The target is an IS200/IS605 family transposase, possibly just one domain of it.

Target sequence: MYSSKARVKYFLLVHLIFVVKYRKPLLAVIGQEVKDRVIEIAKTSRFEIETMEVDQDHIHLLVKYEPNISISHMVNLLKQGTTYHLWQKHPNRLKLSFWKERIFWSPSYFACSVGQITQEAIRKYIEEQG

Starting nanobody, numbered sequentially along the chain: EVQLQESGGGLVQAGGSLRLSCAASGSIADAIVVGWYRQAPGKQREVVAVIISRRITIYVDSVKGRFTISRDNAKNTVYLQMNSLKPEDTAVYYCNVFIFGEDDREEWGKGTLVTVSS

Co-folded model of the target and the binder:
Amino acid sequence: MYSSKARVKYFLLVHLIFVVKYRKPLLAVIGQEVKDRVIEIAKTSRFEIETMEVDQDHIHLLVKYEPNISISHMVNLLKQGTTYHLWQKHPNRLKLSFWKERIFWSPSYFACSVGQITQEAIRKYIEEQG
Amino acid sequence: EVQLQESGGGLVQAGGSLRLSCAASGSIADAIVVGWYRQAPGKQREVVAVIISRRITIYVDSVKGRFTISRDNAKNTVYLQMNSLKPEDTAVYYCNVFIFGEDDREEWGKGTLVTVSS
């Protein structure tokens, strides 16, 4: 399975961390649904999810992306798309934690880009630590 | 509020080692991200190493195999072991934690100077 790209043959990697607002441990219950929605969003976007892990109150993503999309744009798509979906499916559960606003994630995020590297090197490192 | 104080910097010959410590004034056990950054004169601050979720460590390529980040939650301390130092490692090194909660915030140390002479 070999193909030649016409113009560009490189990609960028970034580690992203999103944290549930107020550190609510909601991902213990709906974490898989969040992961599924992240994959759906990535399929229609200019980035791919290489790995992702959830804990009770945060998600870690390793994202492969093309240089013409910004990290902030990817974060906005992922946060907004998952928040909208979760409120559509679980409004009563979310109101228990977020009664004033239709929110889910903390407004901040962590991002760490450590240069262009192959996804195999990054995946091995995460699997050995995780 | 957590305050961070780095120590262990100084002047060292190329090929030498230093161990940096970052003491926190309060508990960092729940910090999701802790790390070391550095800033050389005339350059932007860059990541050196971070620990995510107490189990994933990430290093910039230029220090892989030479530097090791660790944390000791009982002592509220983050460490950076720096081996095989090179003149290009000369920089002010900063400890950082990212705190998520009611209000998200970064806490930075004041920095410690590392000078590597050849």

Every structure and outcome here comes from computation, and no affinity has been measured.

Are R55G and D104E together predicted to give the target a stronger partner than the parent, meaning the best design so far?

Result: No, an equivalent one. In CDR2, Gly55 gives up the salt bridge from Arg55 to target Glu53. In CDR3, the longer Glu104 still hydrogen-bonds to target Ser106 and Ser108, but lacks the snug fit of Asp104 against Ser108. The pose shifts, bringing binder Ile32 against target Ile17 and binder Ile52 against target His60, so gains may offset losses. Neither edit is kept.

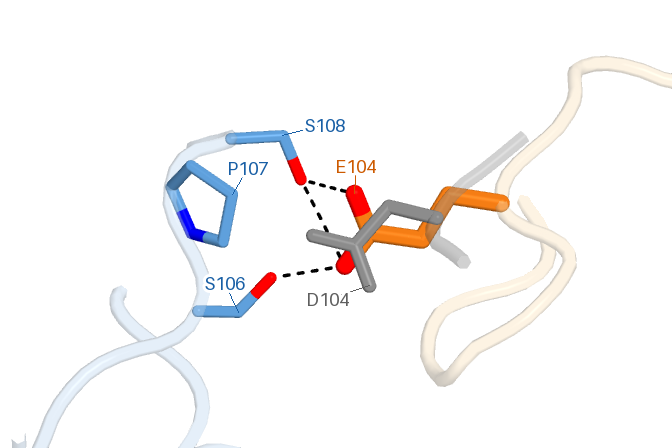
D104E beside target Ser106, Pro107 and Ser108, with the old side chain gray, the new one orange and target residues blue. Here and below, any dashes link polar atoms that lie close in one sampled model; a bond that most other predictions lack is treated as absent in the text.

How would I52W change the predicted interaction?

Result: It would weaken it greatly. Ile52 in CDR2 makes a hydrophobic contact with Ile17 on a target strand, whereas the tryptophan design has no reliable pose. The large ring may be hard to accommodate in this particular parent, but there are no trustworthy contacts to confirm that. Ile52 stays.

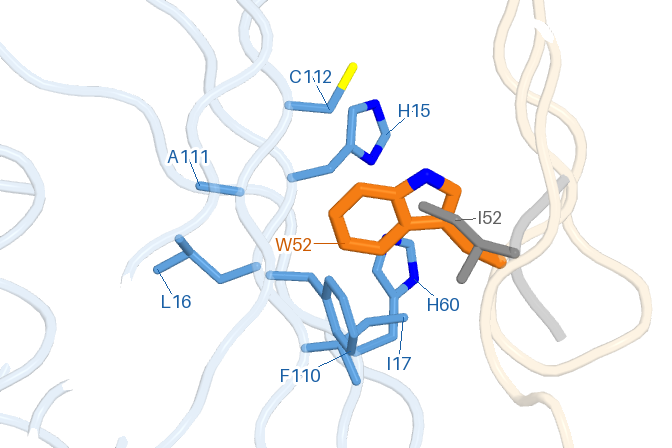
I52W with target His15, Ile17, His60 and Phe110.

Is I58M predicted to make a better binder, a worse binder or an equivalent one?

Result: A worse binder. Ile58 in CDR2 rests against target His15 and Val114. Methionine keeps His15 but trades Val114 for Cys112. Both side chains are nonpolar, so the compact, branched shape of isoleucine may suit this spot better than a flexible chain. The edit is dropped.

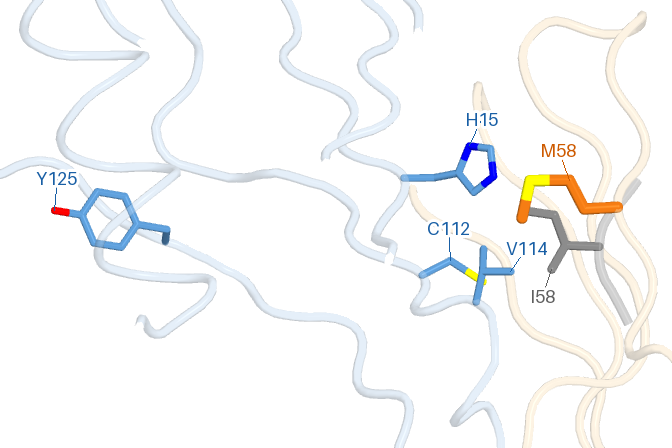
I58M with target His15, Cys112 and Val114.

Would I32V with V50R give the target a stronger partner, as modelled?

Result: No, a far weaker one. In the parent, Ile32 of CDR1 nestles among target Val19, Arg23 and His58, while Val50 of CDR2 only grazes target Phe110 and Cys112. The edited design cannot be placed with confidence. Valine may leave a gap, or arginine may force a bulky charge against a nonpolar surface, but the effects cannot be separated. Both edits are discarded.

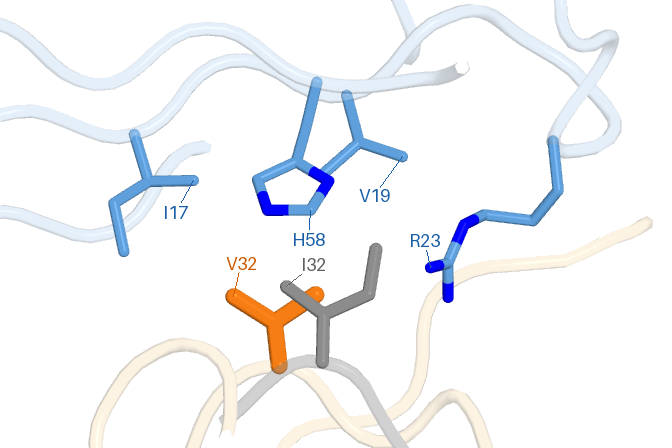
I32V with target Ile17, Val19, Arg23 and His58.

What are I56K and F98Q together expected to do to the interaction?

Result: They would strengthen it. Ile56 in CDR2 simply lies against target His60. Lysine preserves that contact and adds a salt bridge to target Glu53 and a hydrogen bond to the backbone of target Gln129. In CDR3, position 98 exchanges the contact of phenylalanine with target Ser108 for one between glutamine and target Phe110.

Elsewhere, binder Lys64 pairs with target Glu128, binder Ile52 reaches target His60, and binder Ile58 leaves target Val114. A positive charge near an acidic residue is a plausible benefit, although credit belongs to the pair of edits. This design becomes the parent.

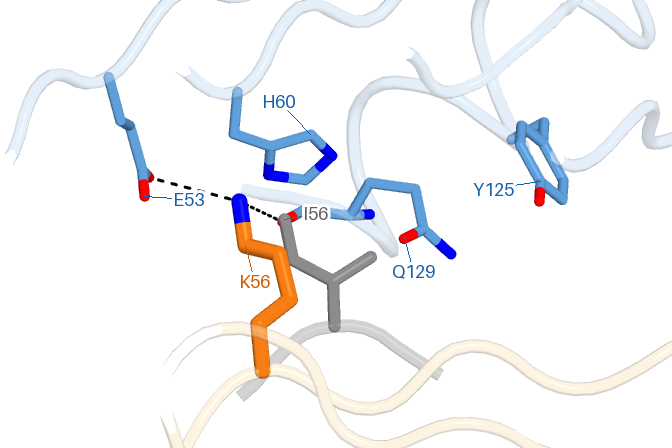
I56K with target Glu53, His60 and Gln129.

Does I52W with Q98K yield a better, worse or equivalent predicted binder?

Result: An equivalent one. Trp52 retains the contacts of isoleucine with target Ile17 and His60 and extends to target His58. Lys98 lies against target Phe110, as glutamine did, while binder Lys56 loses touch with target His60. Tryptophan can therefore fit at 52 in this setting, which suggests that its earlier effect depended on the surrounding sequence. The parent is unchanged.

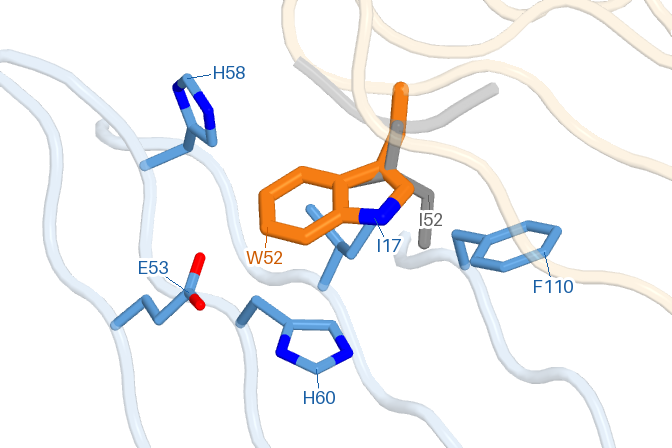
I52W with target Ile17, His58 and His60.

Is F100M expected to give the target a stronger partner than the parent?

Result: Yes, a stronger partner. Phe100 in CDR3 touches target Val19 and Ser108, and methionine adds target Tyr109. Next door, the backbone of binder Gly101 now hydrogen-bonds to the backbone of target Tyr22 and to target Ser106. Binder Ser53 also draws closer to target His58, though binder Ile32 loses target Arg23. A slender, flexible side chain probably lets CDR3 settle against the target's loops. Met100 is carried forward.

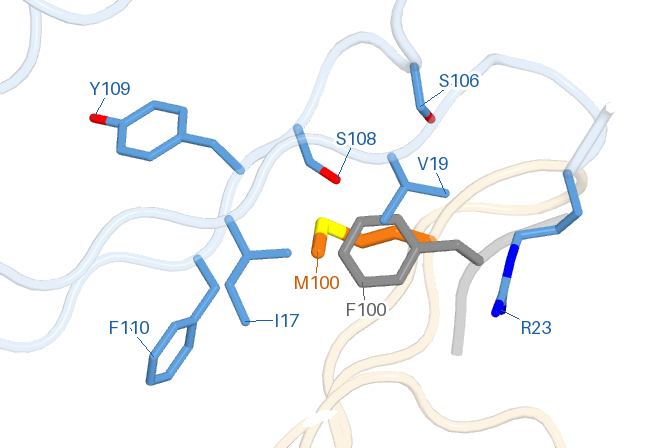
F100M with target Val19, Ser106, Ser108 and Tyr109.

How would M100I alter the modelled interaction?

Result: It would weaken it. Isoleucine meets the same target residues, Val19, Ser108 and Tyr109, but the hydrogen bond from the binder's Gly101 backbone to target Ser106 disappears. That bond was also absent with phenylalanine, so an unbranched chain may be what allows the neighboring backbone to sit well. Met100 remains.

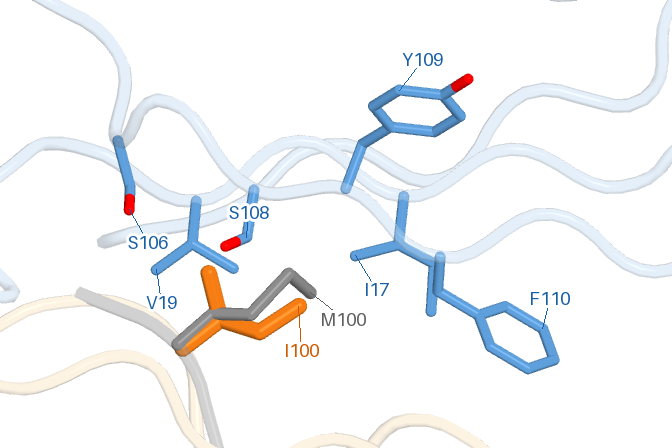
M100I with target Val19, Ser106, Ser108 and Tyr109.

Are I32W and G101R together predicted to make a better binder, a worse one or an equivalent one?

Result: A much worse binder. No dependable pose emerges. In the parent, Ile32 fits against target Val19 and His58, and Gly101 offers its backbone to target Tyr22 and Ser106. Both edits add considerable bulk where the chains come close, so either could be responsible. Neither is kept.

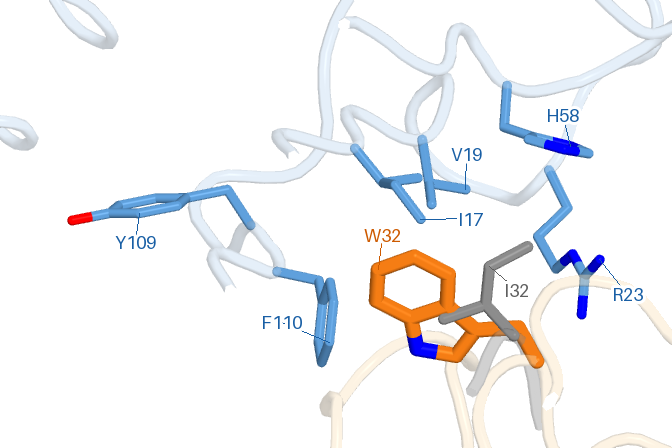
I32W with target Val19, Arg23 and His58.

Would S53G with D104G give the target a stronger predicted partner?

Result: No, a weaker one. Ser53 in CDR2 touches and hydrogen-bonds to target His58, which glycine scarcely reaches. Asp104 hydrogen-bonds to target Ser106 and to the side chain and backbone of Ser108, whereas Gly104 makes no lasting contact.

The pose shifts, and binder Gly101 loses its bond to target Tyr22. Some contacts form, including binder Met100 with target Ile17, but they apparently cannot make up for the missing polar anchors. The parent stands.

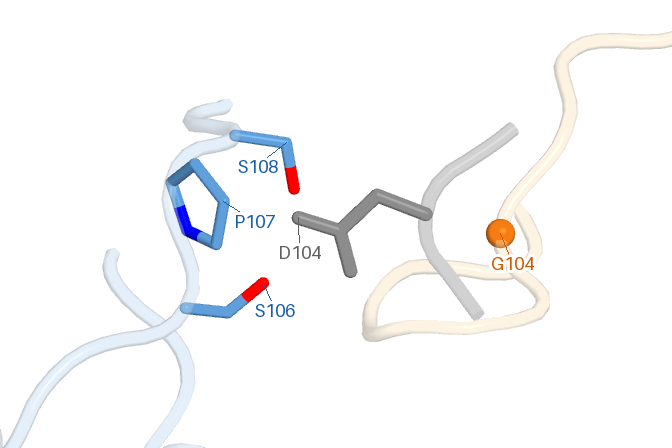
D104G with target Ser106, Pro107 and Ser108.

What effect is I52F expected to have on the interaction?

Result: It likely would not change it. Phenylalanine covers target Ile17 and His60 just as isoleucine does, while binder Ser53 fits less closely against target His58. The aromatic ring finds no new partner and seems to offer no advantage, so Ile52 is retained.

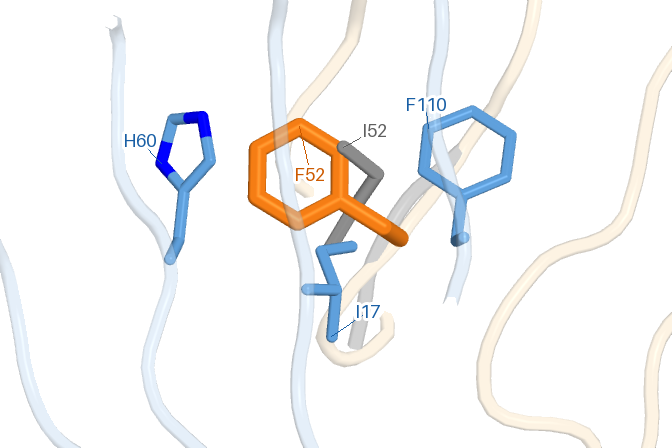
I52F with target Ile17, His60 and Phe110.

Does S53P make a better, worse or equivalent binder in the prediction?

Result: A better binder. Proline cannot make the hydrogen bond that serine made to target His58, but its ring sits against both His58 and target Ile17. Its neighbors gain too: binder Ile52 reaches target Phe110, and binder Arg54 lies along target Glu53 and forms a salt bridge with it. Proline restricts the backbone, so it may hold CDR2 in a shape that matches the target's strands. This design is the new parent.

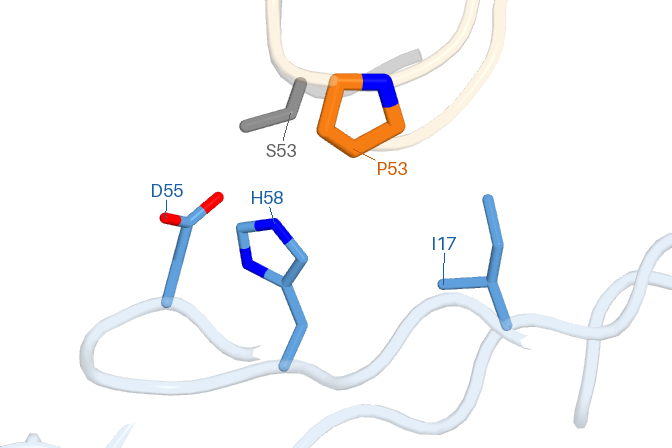
S53P with target Ile17, Asp55 and His58.

Are D30T and I58N together modelled as giving the target a stronger partner?

Result: No, a far weaker one. Position 30 in CDR1 hydrogen-bonds to target Arg23 through its backbone, and threonine preserves this. Ile58 lies against target His15 and Cys112, while the polar Asn58 only brushes His15. Lost hydrophobic contact is the visible explanation, though removing a negative charge near Arg23 could also matter. Both edits are dropped.

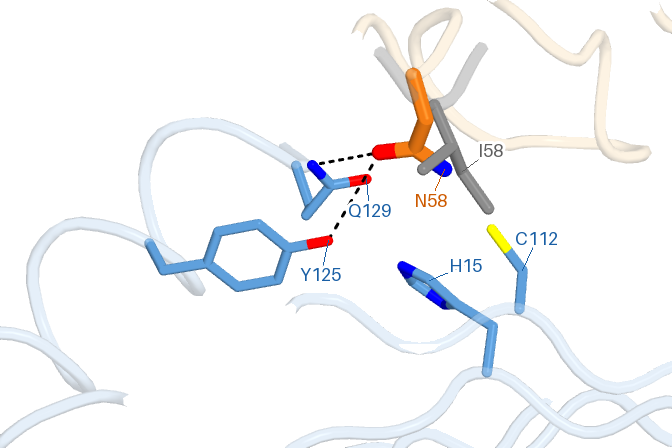
I58N with target His15 and Cys112.

How would V50E with K56R change the computed interaction?

Result: They would weaken it greatly, leaving no credible pose. In the parent, Val50 sits at the edge of target Phe110, and Lys56 pairs with target Glu53. Arginine keeps the positive charge, whereas glutamate introduces a charge beside a nonpolar ring. That makes V50E the likelier cause, but neither edit is tested alone. The parent is retained.

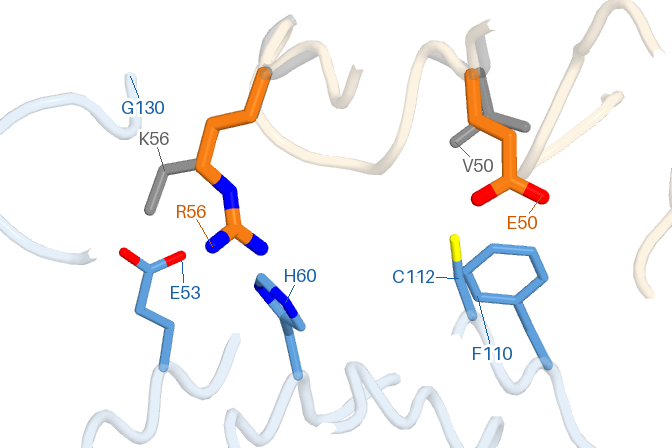
K56R and V50E laid onto the parent's pose, with target Glu53, His60, Phe110 and Cys112.

Is the design with I32L and D104E a better, worse or equivalent predicted binder?

Result: A much worse binder. Leu32 keeps the contact of isoleucine with target Val19 but loses target His58. Glu104 still hydrogen-bonds to target Ser106 and Ser108, but no longer fits against Ser108 or bonds to its backbone. Binder Arg54 also parts from target Glu53, and binder Gln98 from target Phe110. D104E appeared earlier in an equivalent design, which casts suspicion on leucine, but the parent and accompanying edit differed. Neither edit is adopted.

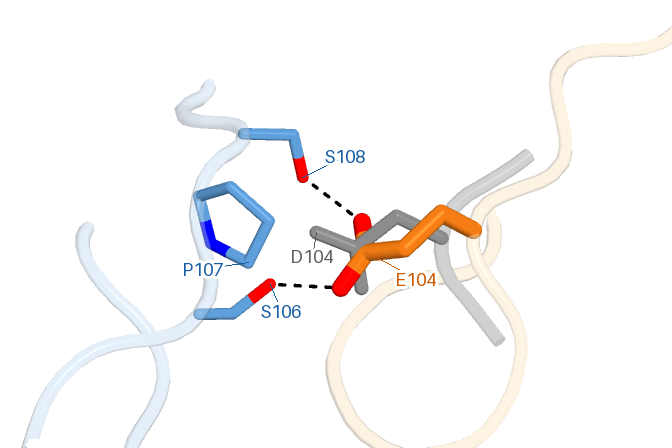
D104E with target Ser106, Pro107 and Ser108.

Is P53G predicted to give the target a stronger partner than the parent?

Result: No, a weaker one. Glycine loses the contact of proline with target Ile17 and hardly meets target His58. The gains of binder Ile52 at target Phe110 and binder Arg54 at target Glu53 vanish as well. Binder Lys56 regains target His60, but binder Asp61 comes near the like-charged target Glu128. This supports the idea that proline organizes the loop, and Pro53 stays.

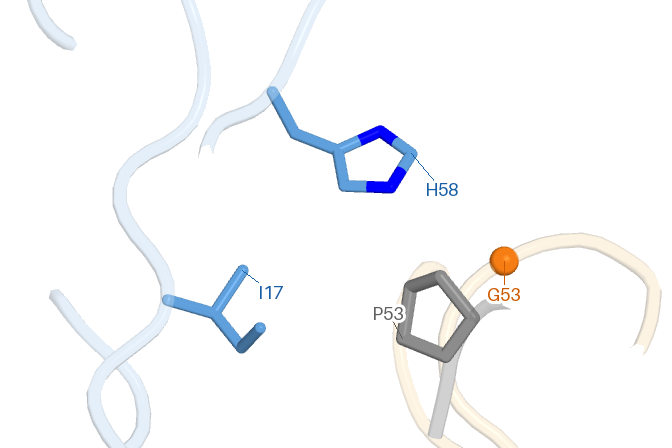
P53G with target Ile17 and His58.

What would D104Y do to the predicted interaction?

Result: It would weaken it greatly. Tyrosine still touches target Ser108 but makes none of the hydrogen bonds that aspartate made there and at Ser106. Binder Gln98 also loses target Phe110 and the Tyr109 backbone, and binder Gly101 loses the backbone of target Tyr22. The short carboxylate appears to secure much of CDR3 in a way that a bulky ring cannot. Asp104 is kept.

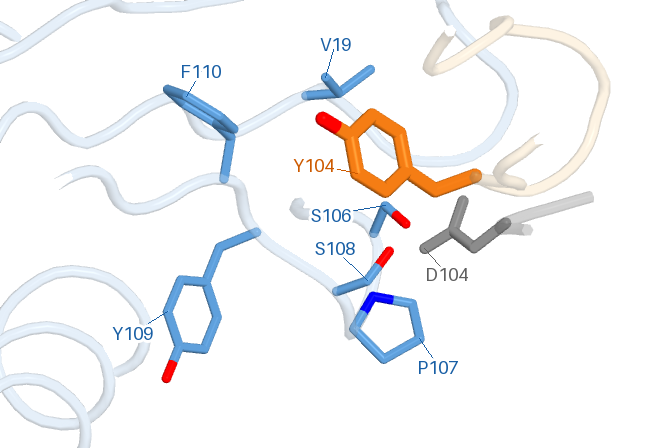
D104Y with target Ser106, Ser108, Tyr109 and Phe110.

The best design overall carries S53P, I56K, F98Q and F100M. It is predicted to bind far better than the starting nanobody, and its interface is modelled with confidence.

Final sequence: EVQLQESGGGLVQAGGSLRLSCAASGSIADAIVVGWYRQAPGKQREVVAVIIPRRKTIYVDSVKGRFTISRDNAKNTVYLQMNSLKPEDTAVYYCNVQIMGEDDREEWGKGTLVTVSS

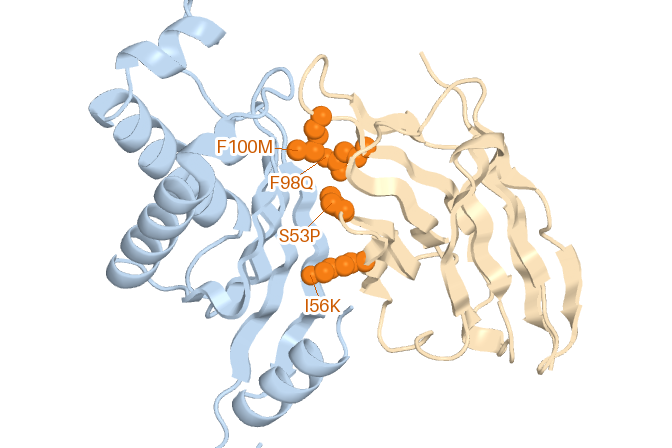
The whole final complex, with the target pale blue, the binder pale orange and the side chains that differ from the start as orange spheres.

Against this target, the predictions favor well-fitted nonpolar side chains on its strands. Binder Ile32 covers target Val19 and His58, binder Ile52 spans target Ile17, His60 and Phe110, and binder Ile58 meets target His15 and Cys112. Binder Val33 and framework Val47 add contacts with target Phe110 and Cys112, respectively. In CDR2, the favored arrangement has a rigid proline at 53, with Arg54 and Lys56 supplying positive charge to target Glu53, and Arg54 also reaching target Asp55.

In CDR3, the predictions favor a flexible methionine at 100, a glycine at 101 whose backbone bonds to target Tyr22 and Ser106, and a short aspartate at 104 for target Ser106 and Ser108. Gln98, which arrived with Lys56, contacts target Phe110 and the Tyr109 backbone.

The predictions argue against glycine at 53, methionine at 58, isoleucine at 100 and tyrosine at 104, and aromatic rings at 52 bring no gain. With less certainty, because the edits came in pairs, they also discourage replacing Ile32, placing a charge at 50 or a polar residue at 58, enlarging Gly101 and removing the side chain at 104.